Tuning a minibinder against a RimI-like acetylase

The target is the ribosomal protein S18 acetylase RimI-like enzyme from Saccharopolyspora.

Target sequence: MTGPTSCSSGLDAVDRIFEVERAAADTWPATTVRESQGWLLRHCERLRRGRSNSALPPRHVRDLDSSVDELVRFYADHGAPPRVQVGPMPWHAELDEHLAARGFRRDGSVRVLTSGRVLDTAEHAPEVRVRLDAEPTPDWLAASVAAGGRAEPALAAIGGPVRFATAEVDGVAAGVGLFVVRGSWCAVYCMATAAAFRRRGIARSVLRAGARWARDSGAAELFLQVAADNEPAVRLYAGCGFESSHEYHYRVADTRI

Starting binder: MEFISLNLDQITEDDDDYINSEESKAKRKEAVDRLEQLAEDQGKEISELTSQEVLDILEEVFG

Predicted starting complex, target first:
């Protein structure tokens, strides 16, 4: 019986990180995208999220001055500040230093977590029912808005296999999540829980249901992003079988540079 | 009902300021209130509205 034979290396680990980041870009499309010199320049007027409003660099950044001039022009043309997603470090150290020299300030750090196995536990919260829908439901939309979301036309445009998860307790929507399969990855977005239902296994129930669906849909692993300083969420995800993959941060400048 | 995000929702201090602002809170409350009223006018729960009815209200409140 033959199996894969390969040597792991630092380049293999970096390649995986860029694989995840491309899957993230593919599963959360911006409404305006320009691909140039391996960069993905992303803008969405109606969303404020960095993954919708930042330039994603290629694995190997060439011609730093030219590339940064181009992305600055792109964002100026859209009336937005130029923002660059930088990482993993130290792979992007030269880019990071260049942006700092150009007046970009560091803004926000994000942990990217992955799981090849979300806990398929016998521990089930039997009072929690999770529905998975191919389209957002009224309850899902209301919960997303209450969690601080805005009207998000991009959610309706997400391609590929997708499921909107709604967790209910006694018919009351208590949590939501969004699961998007692309290739061997499943992205997890829009996770939120009702404050009144904390510590009742809501988020775990959502992840369990979504992960099962993702495996049935051909995904080998899940990934998600969480603000680096959101320790409660990081601990929750660790308890669900997620592990740290990498971090990135944003570099952002005023629109007048 | 208050929901707490567990993913990355914000990317800047300006976004934090907006999300916590009285304007943002008021718009979210308005959206939920209007959804509740629409459901009540039809003798329904929010879960029984159509997704298009919900999306229409969200568009009116947030643009």
């Amino acid at each position: 019986m033959t199996g894969p034979t390969s040597c792991s290396s630092g380049l293999d680990a970096v390649d995986r990180i860029f694989e995840v980041e491309r899957a993230a870009a593919d599963t959360w499309p911006a409404t305006t995208v320009r691909e140039s010199q391996g960069w993905l320049l992303r803008h969405c007027e109606r969303l404020r999220r960095g993954r919708s409003n930042s330039a994603l660099p290629p694995r190997h950044v060439r011609d730093l001055d030219s590339s940064v001039d181009e992305l600055v022009r792109f964002y100026a043309d859209h009336g937005a500040p130029p923002r660059v997603q930088v990482g993993p470090m130290p792979w992007h150290a030269e880019l990071d230093e260049h942006l700092a020299a150009r007046g970009f300030r560091r803004d926000g750090s994000v942990r990217v977590l992955t799981s090849g196995r979300v806990l398929d536990t016998a521990e089930h919260a039997p009072e929690v029912r999770v529905r998975l829908d191919a389209e957002p439901t009224p309850d899902w939309l209301a919960a997303s808005v209450a969690a601080g979301g805005r009207a998000e036309p991009a959610l309706a445009a997400i391609g590929g296999p997708v499921r909107f998860a709604t967790a209910e307790v006694d018919g009351v929507a208590a949590g939501v999540g969004l699961f998007v399969v692309r290739g061997s990855w499943c992205a997890v977005y829009c996770m939120a829980t009702a404050a009144a239902f904390r510590r009742r296994g809501i988020a775990r129930s959502v992840l369990r249901a979504g992960a099962r669906w993702a495996r049935d849909s051909g995904a080998a692993e899940l990934f998600l992003q969480v603000a680096a300083d959101n320790e409660p969420a990081v601990r929750l995800y660790a308890g669900c079988g997620f592990e740290s993959s990498h971090e990135y941060h944003y570099r952002v400048a005023d629109t007048r540079i | 009902m208050e929901f707490i995000s567990l993913n990355l929702d914000q990317i800047t201090e300006d976004d934090d300021d907006y999300i916590n602002s009285e304007e943002s809170k008021a718009k979210r409350k308005e959206a939920v209130d209007r959804l509740e009223q629409l459901a009540e006018d039809q003798g329904k729960e929010i879960s029984e509205l159509t997704s298009q009815e919900v999306l229409d209200i969200l568009e009116e409140v947030f643009g």

All structures and binding effects here come from computation, not from experiment.

1. With N7D/E13K, the modelled interface improves, and this mutant becomes the working design. In the binder's strand, Asn7 rests against target Tyr189 and hydrogen-bonds to the Met191 backbone, whereas Asp7 only grazes them. In the first helix, Lys13 turns a marginal contact with target Asp107 into a backbone hydrogen bond. Lysine may suit that acidic neighbour better than glutamate does, but the two effects cannot be separated.

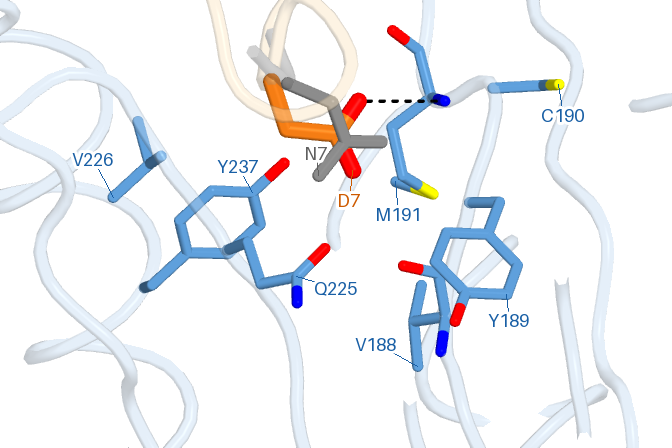
N7D, with the old side chain in gray, the new one in orange, and target residues including Tyr189 and Met191 in blue. Here and below, any dashes link polar atoms that lie close in one sampled model; the discussion ignores those that don't recur across predictions.

2. Y18D/S51W makes the modelled interface deteriorate and is dropped. Binder Tyr18 lies against target Arg48, while Asp18 finds no lasting partner. Trp51 trades serine's hydrogen bond to the target Pro136 backbone for contact with Pro136 and Leu141, and binder Leu55 loses its hold on Leu141. Either the missing aromatic ring or crowding by tryptophan could be responsible.

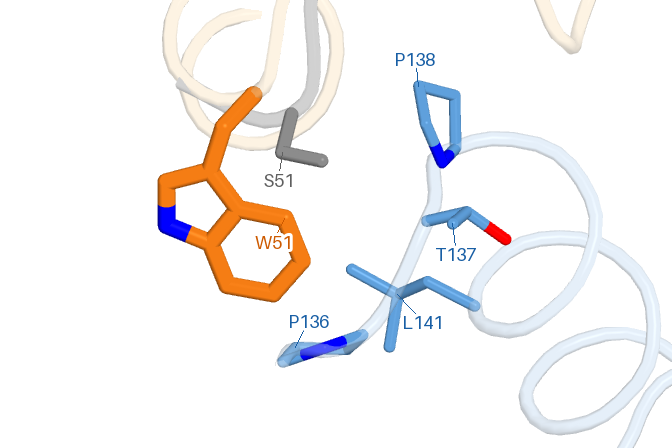
S51W beside target Pro136, Thr137, Pro138 and Leu141.

3. The modelled interface deteriorates sharply with F3M/E59L. In the working design, Phe3 sits in an alanine-rich target pocket that includes Ala143, Ala146 and Ala192, and Glu59 forms salt bridges with target Arg46 and Arg150. The mutant cannot be placed reliably on the target, so its contacts are unknown. Losing the ring, the charge or both plausibly removes an anchor.

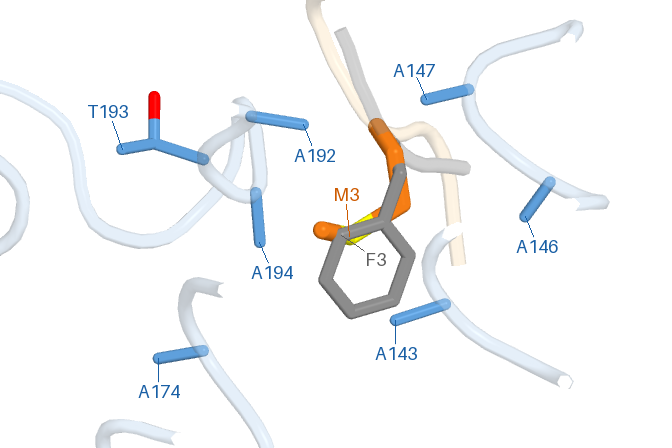
F3M among target Ala143, Ala146, Ala147, Ala174 and Ala192.

4. L35I improves the modelled interface greatly and is kept. Both side chains reach from the binder's second helix to target Ala142, and binder Leu49 now meets target Pro138. The β-branched isoleucine may seat the helices better, though the contacts hardly explain so large a gain.

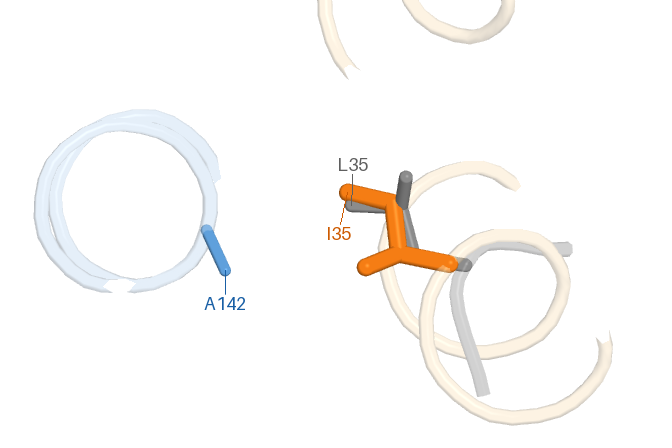
L35I next to target Ala142.

5. Under M1G/V54I the modelled interface deteriorates, so neither mutation stays. Binder Met1 covers target Ala194 and Phe197, whereas Gly1 merely brushes Ala146. Ile54 keeps valine's target partners, Pro138 and Leu141, but binder Leu49 slips off Pro138. The cost could lie in lost hydrophobic surface at the terminus or extra bulk at position 54.

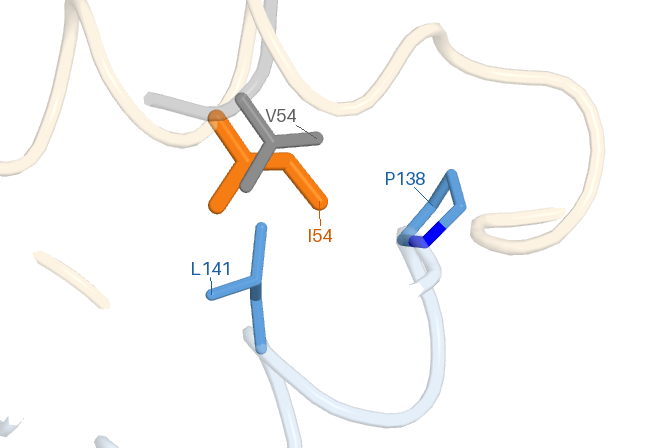
V54I with target Pro138 and Leu141.

6. L58H brings a large deterioration in the modelled interface and is rejected. From the binder's third helix, Leu58 contacts target Val145 and Glu152. His58 retains both, reaches Leu141 and even hydrogen-bonds to Glu152, while binder Leu49 loses target Pro138. The new bond probably fails to repay the cost of burying a polar ring beside hydrophobic residues.

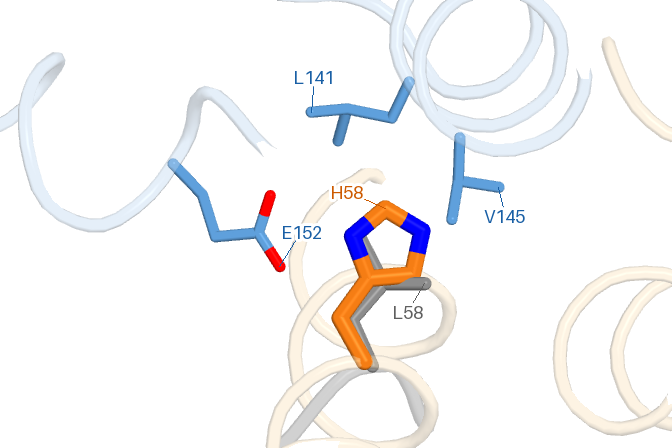
L58H near target Leu141, Val145 and Glu152.

7. With F62M, the modelled interface deteriorates, and phenylalanine stays. Near the binder's C-terminus, either residue lies against target Val145 and Arg150, so the contacts offer no explanation. A rigid, flat ring may simply cover this surface better than a flexible chain.

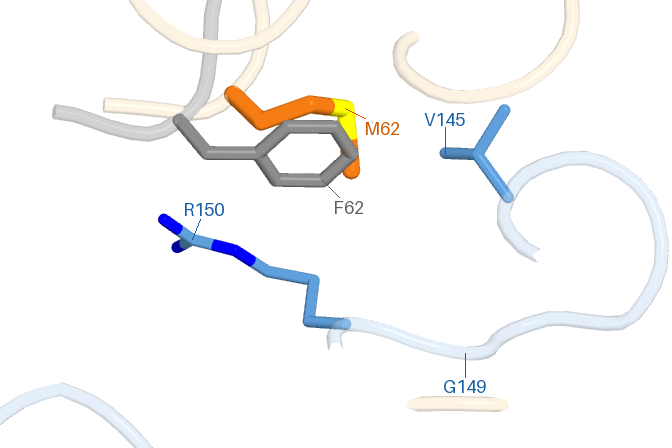
F62M alongside target Val145, Gly149 and Arg150.

8. L8S/L58I improves the modelled interface, and both mutations join the working design. In the loop after the binder's strand, Leu8 only skims the target. Ser8 hydrogen-bonds to target Arg51 and the Gln225 backbone and nestles against Val226, suggesting that a small polar residue fits here. Ile58 stays hydrophobic and keeps target Val145 while exchanging Glu152 for Arg150. Either mutation could account for the gain.

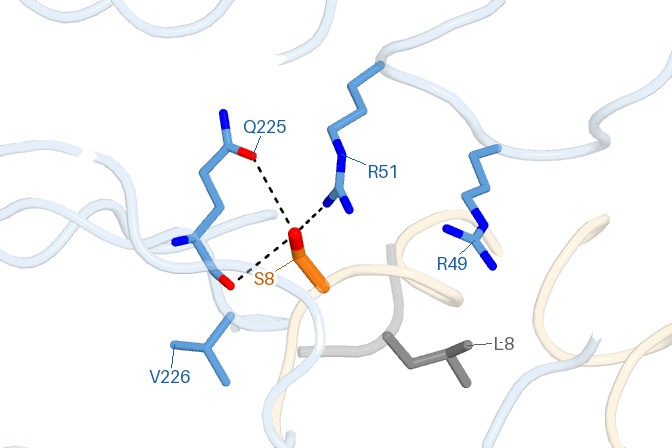
L8S amid target Arg49, Arg51, Gln225 and Val226.

9. The modelled interface deteriorates severely with L49E, which is discarded. Leu49, in the loop before the binder's third helix, now touches target Pro138 only lightly, and Glu49 has no stable target contact. Farther away, binder Asp9 loses its salt bridge to target Arg51, and binder Tyr18 leaves target Arg48. Perhaps leucine supports the binder's own fold, and a charge here shifts it.

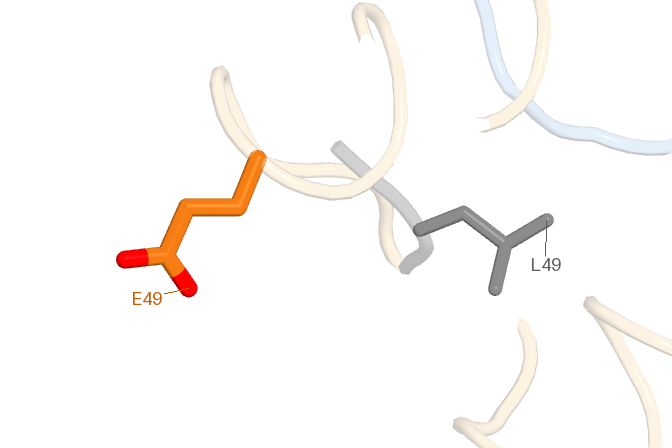
L49E, with the old binder overlaid on the new pose and no target residue near enough to draw.

10. D14E/D16Q leaves the modelled interface essentially unchanged, so the working design stands. In the binder's first helix, Asp14 forms salt bridges with target Arg83 and Arg105 and a backbone hydrogen bond to Asp107, whose like charge lies close. The longer Glu14 pairs with target Arg48 instead, possibly an even trade. Binder position 16 goes from no lasting contact to a faint one with target Ala227.

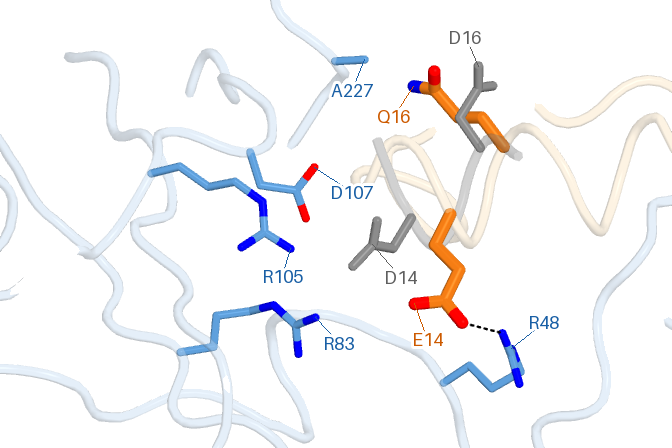
D14E/D16Q with target Arg48, Arg83, Arg105, Asp107 and Ala227.

11. For D7N/D16Q, the modelled interface improves, and both are carried forward. Binder Asp7 hydrogen-bonds to the target Cys190 backbone, while the restored Asn7 bonds to the backbones of Val188 and Met191. An amide can both donate and accept hydrogen bonds, which should suit an exposed strand edge. Neither residue at binder position 16 holds the target, making Asn7 the likelier contributor, although it is not tested alone.

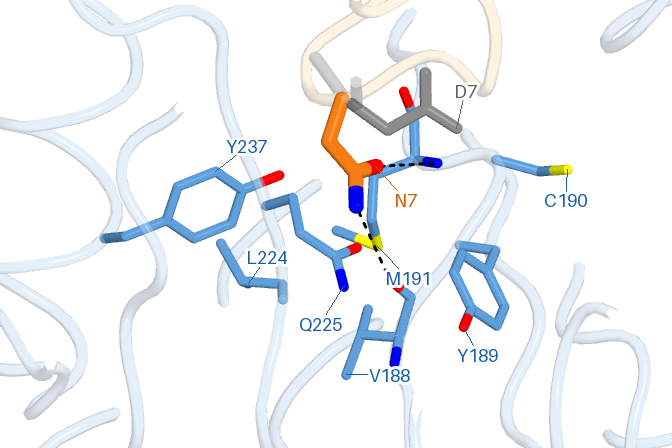
D7N by target Val188, Tyr189, Cys190 and Met191.

12. T12W causes the modelled interface to deteriorate steeply and is set aside. Binder Thr12, just before the first helix, fits against target Gly50 and Tyr250. Trp12 keeps Gly50 but leaves Tyr250 for Arg49 and Arg83. Its binder neighbours suffer too: Ile11 loses target Tyr250, and Lys13 and Asp14 lose backbone hydrogen bonds with target Asp107. The bulky indole appears to displace the whole segment.

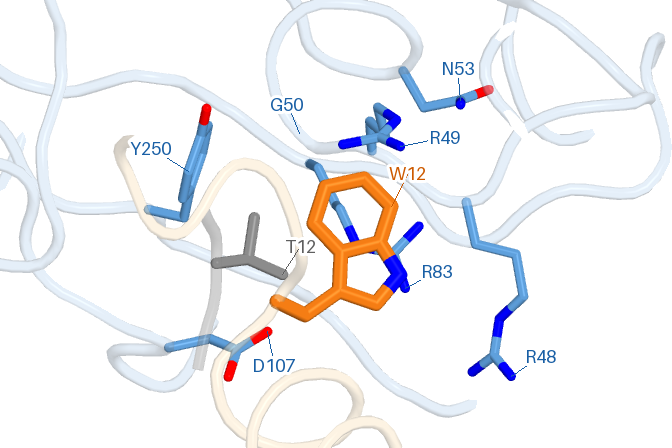
T12W among target Arg49, Gly50, Arg83, Asp107 and Tyr250.

13. With T12H/V32I, the modelled interface deteriorates greatly, and neither is kept. His12 gives up threonine's contacts to hydrogen-bond with target Arg83 and Asp107, while binder Lys13 and Ser8 lose backbone bonds to target Asp107 and Arg51, respectively. In the second helix, Ile32 adds target Ala142 to valine's contact with Ala146. The resemblance to T12W suggests that rings fit poorly at position 12, though V32I may share the blame.

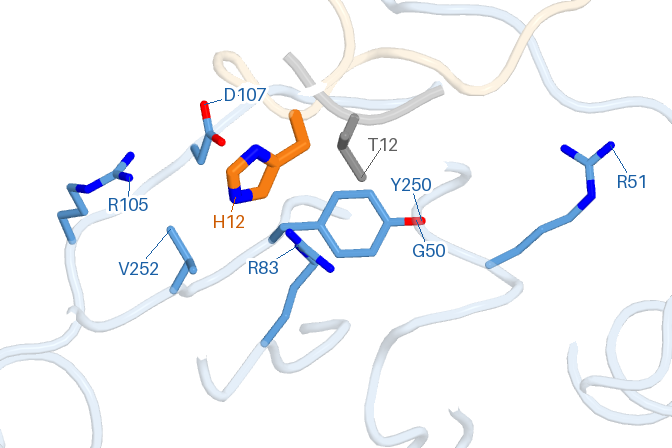
T12H near target Gly50, Arg83, Asp107, Tyr250 and Val252.

14. The modelled interface deteriorates with I4D/L6K, leaving the working design as it is. Both binder positions keep their backbone pairing with the target strand at Thr193 and Met191. Asp4 swaps isoleucine's contact with target Ala195 for a salt bridge to Arg198, and Lys6 lacks leucine's backbone hydrogen bond to target Tyr237. Nonpolar side chains may shelter the paired strands better than charged ones.

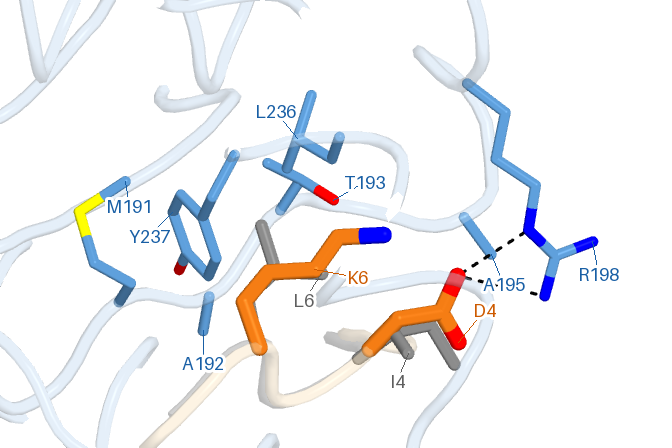
I4D/L6K with target Met191, Thr193, Ala195, Arg198 and Tyr237.

15. A31L makes the modelled interface deteriorate sharply and is dropped. Both residues touch target Val145 from the binder's second helix, yet with leucine, binder Lys13 and Asp14 lose contacts with target Asp107. The larger side chain may act as a wedge, tilting the binder away from that site.

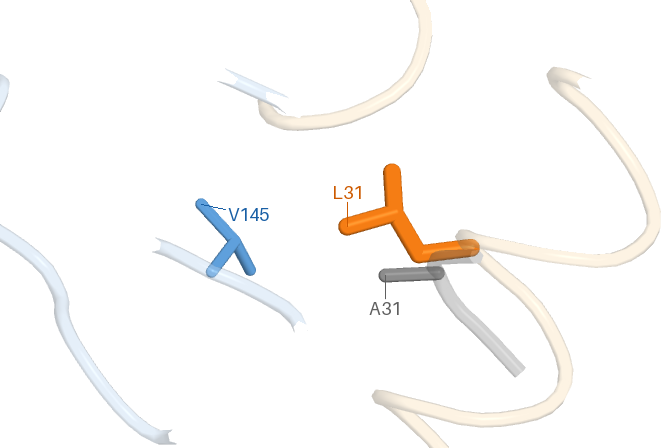
A31L beside target Val145.

The best design overall carries L8S/E13K/D16Q/L35I/L58I. Its modelled interface is greatly improved over the start and is predicted with confidence.

Final binder: MEFISLNSDQITKDDQDYINSEESKAKRKEAVDRIEQLAEDQGKEISELTSQEVLDIIEEVFG

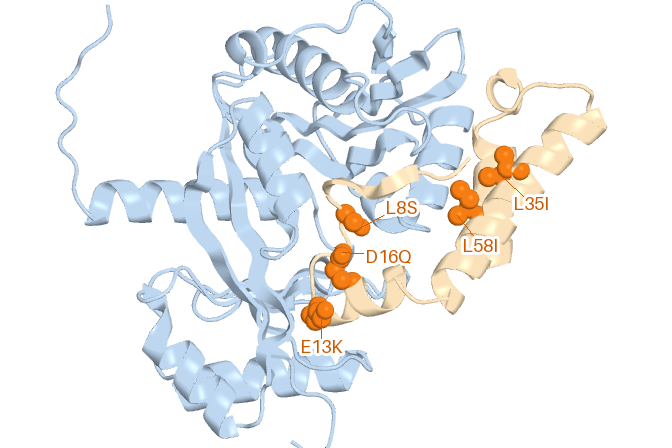
The final complex, with the target in pale blue, the binder in pale orange and side chains that differ from the start as orange spheres.

Against this target, the predictions favor a binder strand paired with the target's Met191 to Ala195 stretch. That strand carries an aromatic Phe3 for the alanine-rich pocket, nonpolar Ile4 and Leu6, and an amide at Asn7. Next come small polar residues, Ser8 and Thr12, followed by Lys13 at target Asp107 and an acidic residue 14 within reach of the target's arginines.

On the binder's helices, they favor hydrophobic Ile35, Val54, Ile58 and Phe62 over the target's Pro138 to Val145 surface, with a small Ala31 and a nonpolar Leu49 in the nearby loop. Binder Glu59 complements target Arg46 and Arg150. They disfavor bulk at binder positions 12 and 31, histidine at 58, a flexible chain in place of the ring at 62, and charge at 49 or at 4 and 6 together, even when the change adds a hydrogen bond or salt bridge.